# Reading a charged and greasy surface: a nanobody against an ADF-H domain

## The problem at the site

Some protein surfaces ask a binder to do two things at once. This one sets positive and negative side chains close together, beside a patch of proline and aliphatic residues. A binder must satisfy the charges without burying them unpaired, and still cover the greasy patch. The target is an ADF-H domain-containing protein from Fabaceae, the legume family; ADF-H domains are best known for binding actin. The binder is a nanobody, numbered sequentially along the chain shown. Both the structures and the verdicts on binding here were computed; nothing was measured at the bench.

Target sequence: MANAASGMAVHDDCKLRFLELKTKRTHRFIVFKIEEQQKQVIVEKLGEPAQGYEDFTASLPADECRYAVYDFEYLTEGNVPKSRIFFIAWSPDTSRVRSKMIYASSKDRFKRELDGIQVELQATDPTEMGLDVFKSRAN

Starting nanobody: QVQLVESGGGLVQAGGSLRLSCAASGSISSGSIRGWYRQAPGKQRELVAAIFGYGTIIYADSVKGRFTLSRDNAKNTVYLQMNSLKPEDTAVYYCNVEDEEDYWGQGTQVTVSS

Co-folded model of the target and the binder:
Amino acid sequence: MANAASGMAVHDDCKLRFLELKTKRTHRFIVFKIEEQQKQVIVEKLGEPAQGYEDFTASLPADECRYAVYDFEYLTEGNVPKSRIFFIAWSPDTSRVRSKMIYASSKDRFKRELDGIQVELQATDPTEMGLDVFKSRAN
Amino acid sequence: QVQLVESGGGLVQAGGSLRLSCAASGSISSGSIRGWYRQAPGKQRELVAAIFGYGTIIYADSVKGRFTLSRDNAKNTVYLQMNSLKPEDTAVYYCNVEDEEDYWGQGTQVTVSS
């Protein structure tokens, strides 16, 4: 079990739910939250398989940081169906400075616990989370 | 180590029906994208139908309403029901699995006579 000696621990649910998303398709997205008092990253929300981009973006608080994973399904320009698992670091400009710092410093370690991330997206406002950004980064 | 076995192709008269099957052996993730492509002589391979990991199905415009894609997860098999076949549907039909890598079947010939 990973030790949190250098920062935030990762609650076991994070890896478990991510594995379910990756291998069983039981979650379309996962929203993770840092619990600062307990110094750990937890699963806050799970997306249903039928939910999509609009549901995912609506799941992120406008003024608080979160991590998320989202399984993005799309067609390439050549009309080939593809999917990519995105890791999203959501750090809105309106969020607390301390929260931004904690999320920034914890990100790489947390991401390493999630084997199979294909694309990383850092976003500070809704325009950086646009569908066009997802399509552009997926290719 | 995924092997795809296609069946159900053949010769049929225009207006007829065929059902293609693609059984996968080996381990594929539940999130794999599965589908059918076709290639007519002298043409590029084109998507016919695909089912995404979460169950969304897409069809080429040329077959929408005539072809139905379905899957049987217990048998690890996808089916393409082809109704109201036209001579323009004549092609080699290839089963595809997109997972960590792309896997392709050897193809099955569908010939629609007028």
């Amino acid at each position: 079990m990973a030790n949190a000696a250098s920062g935030m621990a990762v609650h076991d649910d994070c890896k478990l739910r991510f594995l379910e998303l990756k291998t069983k398709r039981t979650h379309r997205f996962i929203v993770f939250k840092i619990e600062e008092q307990q110094k750990q990253v937890i699963v806050e929300k799970l997306g249903e398989p039928a939910q999509g981009y609009e549901d995912f973006t609506a799941s992120l608080p406008a003024d608080e940081c979160r991590y998320a994973v989202y399984d993005f399904e799309y067609l390439t320009e050549g009309n080939v169906p593809k999917s990519r698992i995105f890791f999203i670091a959501w750090s809105p400009d309106t969020s607390r400075v301390r929260s931004k710092m904690i999320y920034a410093s914890s990100k790489d370690r947390f991401k390493r616990e999630l084997d199979g991330i294909q694309v990383e997206l850092q976003a500070t406002d809704p325009t950086e989370m646009g569908l066009d950004v997802f399509k552009s980064r997926a290719n | 180590q995924v092997q795809l076995v296609e069946s159900g192709g053949g010769l049929v008269q225009a207006g007829g029906s065929l059902r293609l099957s693609c059984a996968a052996s080996g381990s594929i993730s539940s999130g794999s994208i599965r589908g059918w492509y076709r290639q007519a002589p002298g043409k590029q391979r084109e998507l016919v139908a695909a089912i995404f990991g979460y169950g969304t199905i897409i069809y080429a415009d040329s077959v929408k309403g005539r072809f139905t894609l379905s899957r049987d997860n217990a048998k690890n098999t996808v089916y393409l029901q082809m109704n109201s076949l036209k001579p323009e549907d004549t092609a080699v039909y290839y089963c595809n699995v997109e997972d960590e890598e792309d896997y392709w079947g050897q193809g099955t010939q569908v010939t629609v006579s007028s």

On the target, R25, H27, R28 and K82 supply basic character, D71 and E73 are acidic, and L75, V80 and P81 are greasy. In the starting model, the binder's Y54, in CDR2, sat among R25, H27, R28, P49, D71 and E73. Its side chain hydrogen-bonded to D71 and to the backbone of H27, and its own backbone bonded to E73. The backbone of neighboring G53 also bonded to E73. F52 lay against E73, Y74 and P81, A50 against P81, and I58 against L75. From CDR1, I33 covered P81 and K82, while the S30 side chain bonded to the backbone of T23. This design was the first baseline.

## Trial 1: G31->E, R34->K, Y54->W

These three mutations left predicted binding essentially unchanged, and the baseline stayed as it was. In the model, W54 kept the tyrosine's neighbors and its bond to D71 but lost the one to the backbone of H27. In CDR1, E31 rested against the target's R25, which G31 had only grazed, while S30 lost its bond to T23. Position 34 met nothing on the target before or after. Small gains and losses may have cancelled out.

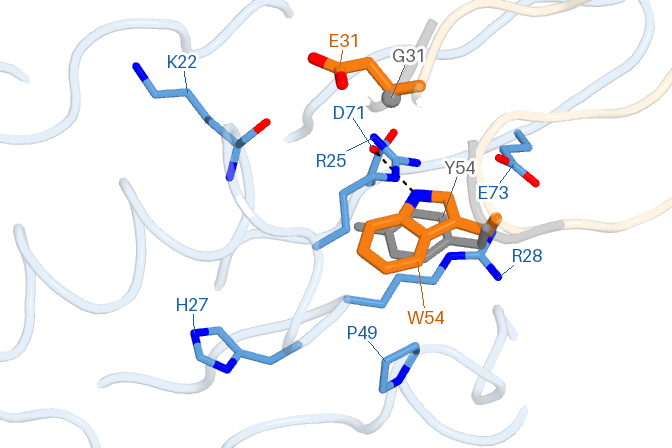
Close-up of Y54->W and G31->E, with the old side chains in gray, the new ones in orange, and target residues including R25, H27, D71 and E73 in blue. Only one of the repeated predictions is pictured each time, with dashes for its possible hydrogen bonds; the discussion ignores those that don't recur across predictions.

## Trial 2: G31->F, F52->M

The calculation strongly disfavored this pair, so the baseline was kept. F52 had covered E73, Y74 and P81 of the target from CDR2; G31 had made only slight contact with R25. The variant could not be placed reliably, so its new contacts are unknown. Methionine is greasy but not aromatic, which may suit this spot less well, though F31 could equally be at fault.

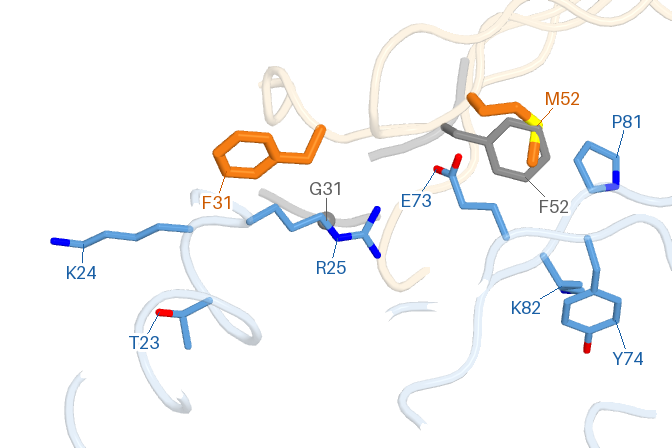
Close-up of F52->M and G31->F near the target's R25, E73, Y74 and P81.

## Trial 3: G31->E, Y54->Q

The predicted effect was strongly negative, and the baseline did not move. Glutamine is polar but lacks the aromatic ring that Y54 had set among R25, H27, R28 and P49 of the target. No dependable model of the variant emerged. Since E31 had been tolerated beside W54 in trial 1, suspicion falls on Q54, although the pair was never separated.

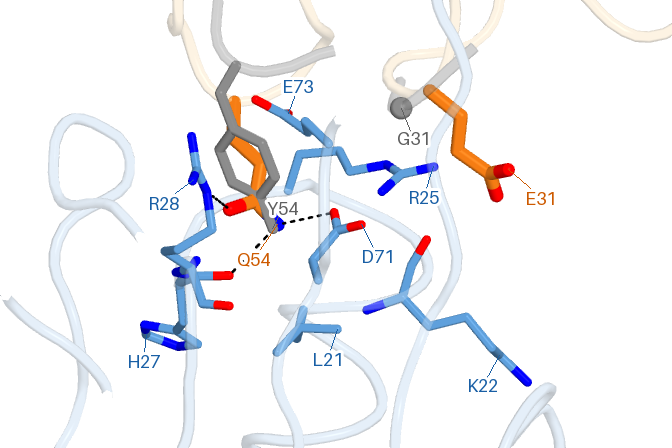
Close-up of Y54->Q and G31->E near the target's R25, H27, D71 and E73.

## Trial 4: G53->V, Y54->F

This double mutant was expected to be a far weaker binder, and the baseline stood. Phenylalanine keeps the ring of Y54 but has no hydroxyl, so its side chain cannot hydrogen-bond to the target's D71 or to the backbone of H27. That loss is a plausible cause. V53 also replaced the glycine whose backbone bonded to E73, and with no trustworthy model the two effects cannot be told apart.

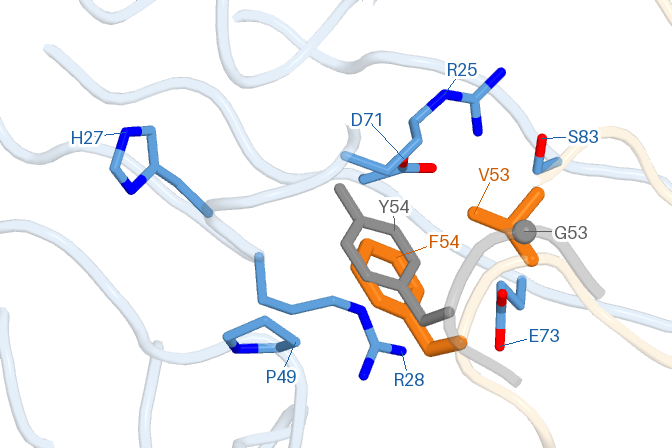
Close-up of Y54->F and G53->V near the target's R25, H27, D71 and E73.

## Trial 5: S30->W, Y54->N

Together these mutations were predicted to be severely damaging; the baseline was retained. S30 gave up a small side chain that had bonded to the backbone of T23 on the target. Asparagine at 54 is polar but short and not aromatic, so it probably could not fill the place of tyrosine between the target's basic and acidic residues. The modelling did not settle on a position for either new side chain.

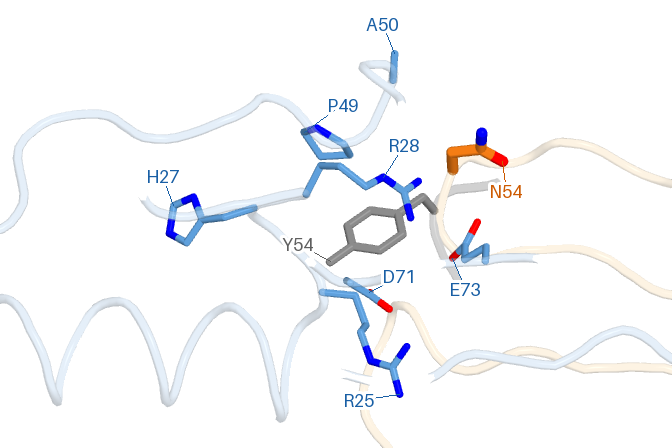
Close-up of Y54->N near the target's R25, H27, R28, D71 and E73.

## Trial 6: G31->F, F52->G

Predicted binding was greatly reduced, and the baseline carried on. Glycine has no side chain, so the cover that F52 gave E73, Y74 and P81 on the target would be expected to vanish. F31 was present here as it was in trial 2, so neither trial isolates position 52. Again the variant had no dependable pose.

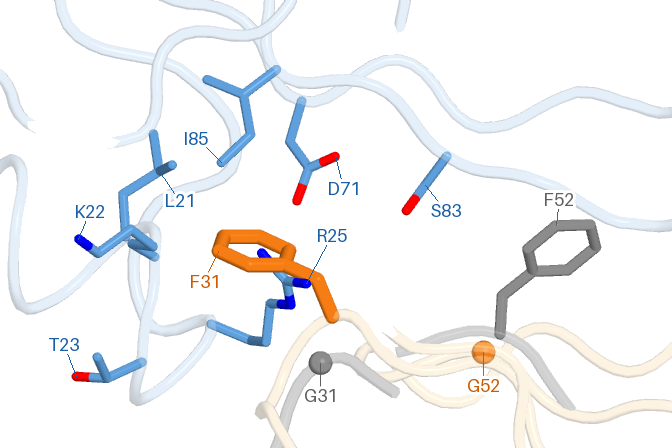
F52->G and G31->F, with the variant laid onto the earlier design's pose, near target residues including T23, R25 and D71.

## Trial 7: A50->V, Y54->R

The calculation disfavored this pair by a wide margin, leaving the baseline in place. Arginine would put a positive charge where Y54 had sat beside the target's own R25 and R28, and repulsion is a reasonable suspicion despite the nearby acids. A50, a small residue against P81, also became bulkier. Its share of the loss is unknown, as the new contacts could not be resolved.

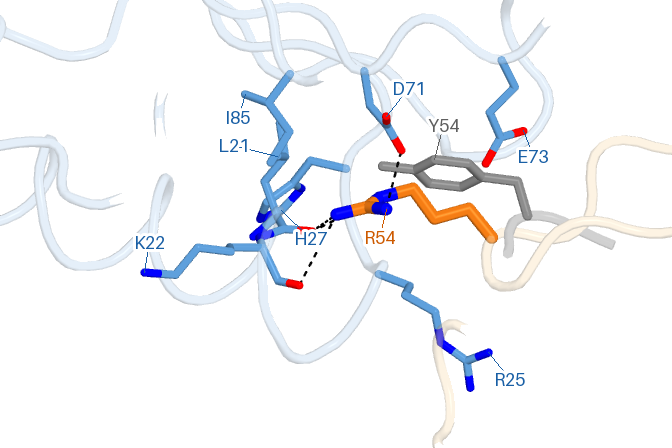
Close-up of Y54->R near the target's R25, H27, D71 and E73.

## Trial 8: I33->E, G53->W, Y54->Q

This triple mutant was predicted to bind far more weakly, so the baseline remained. I33 had covered P81 and K82 of the target; glutamate could in principle attract K82, but it is poorly suited to proline. W53 put a bulky ring in place of glycine, and Q54 again removed the aromatic one next door. With three changes and no reliable pose, the blame cannot be divided.

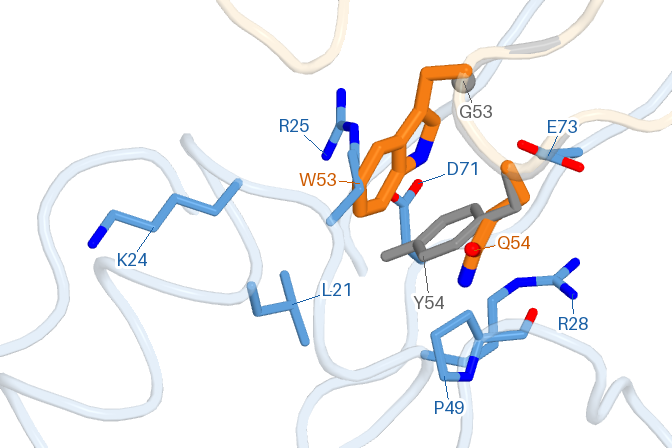
Y54->Q and G53->W, with the variant laid onto the earlier design's pose, near the target's R25, R28, D71 and E73.

## Trial 9: S30->Y, Y54->W

The calculation favored this pair, which became the new baseline. Y30 exchanged the serine's bond to the T23 backbone for contact with K24 and R25 on the target. W54 held the tyrosine's surroundings, added L21, and kept both its side-chain bond to D71 and its backbone bond to E73, though not the bond to the H27 backbone. The broader aromatic surface at both positions may explain the gain. W54 had brought no net benefit in trial 1, where serine was still at 30.

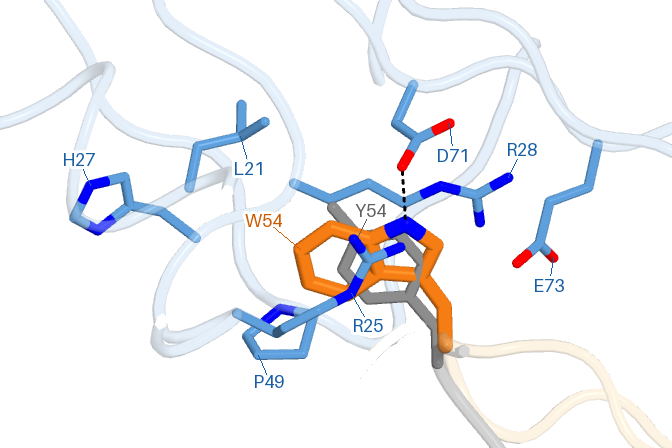
Close-up of Y54->W near the target's L21, R25, H27, D71 and E73.

## Trial 10: Y30->F, G31->S

Measured against the new baseline, this pair was expected to be a weaker binder, and it was not carried forward. F30 had only loose contact with T23 and R25, where Y30 had pressed against K24 and R25 of the target. S31 touched R25 as lightly as glycine had. Losing the polar hydroxyl beside basic residues may have hurt, but S31 changed too.

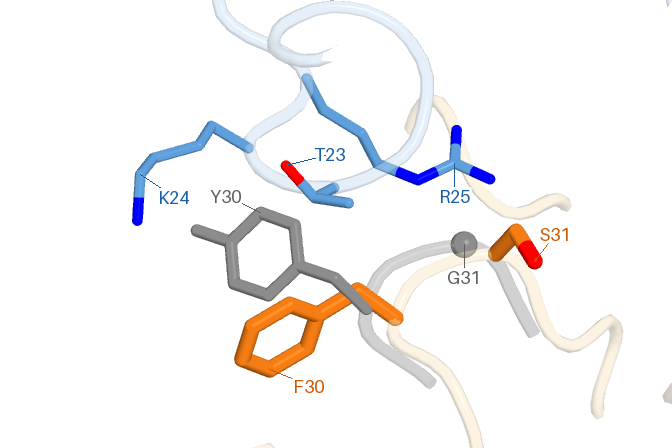
Close-up of Y30->F and G31->S near the target's T23, K24 and R25.

## Trial 11: F52->Y, G53->L, I58->G

These CDR2 mutations were predicted to be highly damaging together, and the baseline held. Tyrosine at 52 adds a polar hydroxyl to a ring that had covered E73, Y74 and P81. L53 brings bulk in place of glycine, and G58 removes the side chain that had lain against the target's L75. That last loss of greasy cover is the simplest suspect, but no confident model supports it.

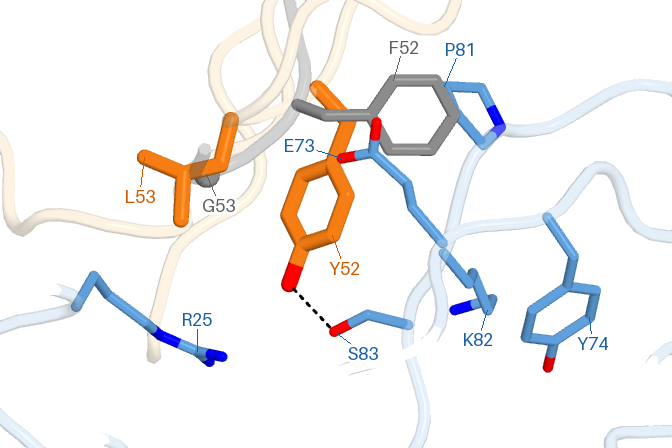
Close-up of F52->Y and G53->L near the target's R25, E73, Y74 and P81.

## Trial 12: Y30->W, I33->F, G53->E

Predicted binding fell sharply, and the baseline was unchanged. Yet E53 formed a modelled salt bridge with the target's R25 and kept the backbone bond to E73. Elsewhere, the side chain of Y37 gained a bond to the backbone of N79. Against this, W30 and F33 lost the target contacts of Y30 and I33. One new charge pair apparently could not make up for those losses, perhaps partly because E53 also sits near the acidic E73.

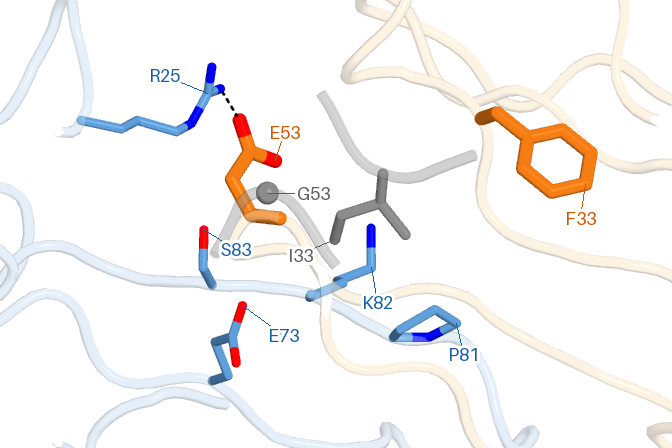
Close-up of G53->E and I33->F near the target's R25, E73, P81 and K82.

## Trial 13: Y30->S, W54->D

The predicted effect was strongly negative, so the baseline survived. The modelled binder shifted on the target. D54 kept a backbone bond to E73 but otherwise touched only A50 of the target, leaving behind the basic residues and D71 that W54 had engaged. S30 met nothing. Placing aspartate near E73 sets like charges together, a likely part of the penalty. In CDR3, D102 took over from E98 in a salt bridge with K82.

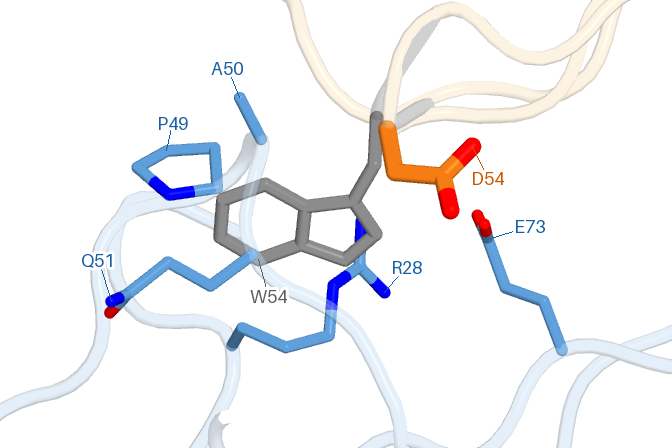
Close-up of W54->D, with the old binder laid onto the new pose, near the target's R28, P49, A50 and E73.

## Trial 14: F52->V, W54->I, I58->L

All three mutations kept greasy side chains, yet the calculation disfavored them heavily and the baseline stayed. V52 and I54 both replaced aromatic rings, and isoleucine cannot make the side-chain hydrogen bond that W54 made to the target's D71. Greasiness alone was probably not enough there. L58 is a milder change from isoleucine, but without a reliable pose its effect cannot be judged.

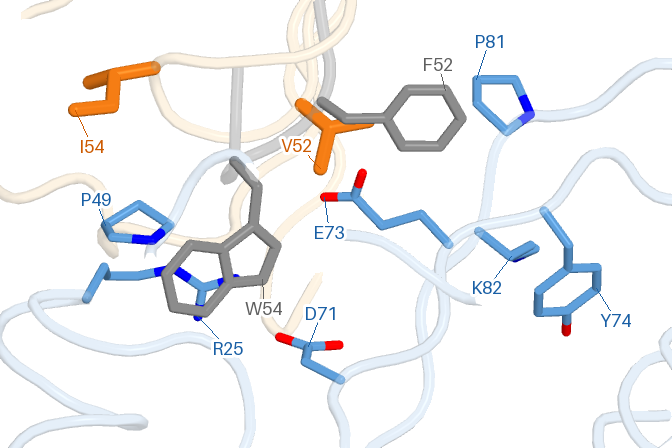
W54->I and F52->V, with the variant laid onto the earlier design's pose, near the target's R25, D71, E73 and P81.

## Trial 15: G31->E, R34->K, G53->N

This combination was predicted to be advantageous, and it became the baseline. E31 formed a salt bridge with the target's R25, and K34 lay along V80 and P81, where R34 had met nothing. N53 reached R25 while keeping the backbone bond to E73. The side chain of Y37 gained a bond to the backbone of N79. In exchange, Y30 lost its contacts with K24 and R25, and I33 its contact with P81. Pairing opposite charges at R25 probably helped, but no single mutation can claim the gain.

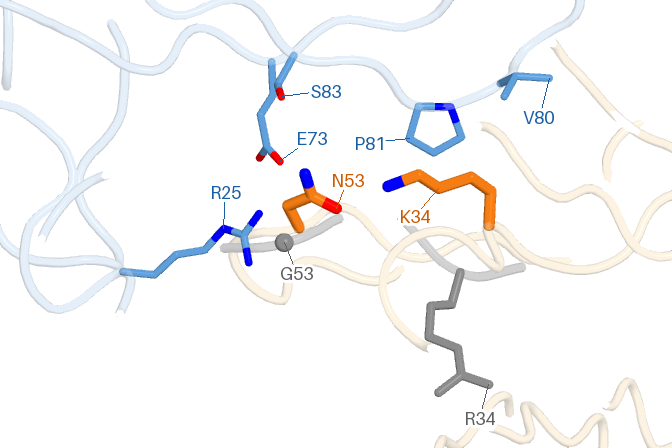
Close-up of G53->N and R34->K near the target's R25, E73, V80 and P81.

## The best design

The trial 15 design was the overall best, predicted to bind far better than the starting nanobody, with moderate confidence in its modelled interface. It carries S30->Y, G31->E, R34->K, G53->N and Y54->W.

Best nanobody: QVQLVESGGGLVQAGGSLRLSCAASGSISYESIKGWYRQAPGKQRELVAAIFNWGTIIYADSVKGRFTLSRDNAKNTVYLQMNSLKPEDTAVYYCNVEDEEDYWGQGTQVTVSS

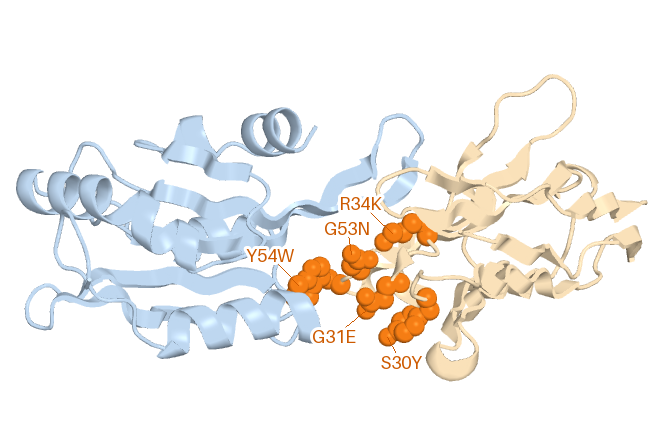
The whole complex, with the target in pale blue, the binder in pale orange, and the side chains that differ from the start shown as orange spheres.

## What this target wants from a binder

The predictions favor a large aromatic side chain at position 54 that can also hydrogen-bond to the target's D71. Tyrosine and tryptophan fit that description. Phenylalanine, glutamine, asparagine, arginine, aspartate and isoleucine each lack part of it or bring the wrong charge, and all appeared in strongly disfavored designs, though always with other mutations.

Beside it, position 53 seems to want something small that leaves its backbone bonded to E73: glycine served, and asparagine came with the best result. Valine, leucine, tryptophan and glutamate appeared only in poor combinations. Phenylalanine at 52 is the safest choice over E73, Y74 and P81, since every set that replaced it did badly. Keeping I33, A50 and I58 is likewise prudent, though none was tested alone.

Near R25, glutamate at 31 looks useful, but it did not help in trial 1 and could not rescue Q54. Lysine at 34 is compatible with the V80 and P81 patch. Tyrosine at 30 accompanied both improvements, but its contacts disappeared in the best model, so its role remains uncertain. The main things to avoid are losing the aromatic ring at 54, placing negative charge there beside E73, and trading away greasy cover for a single new salt bridge.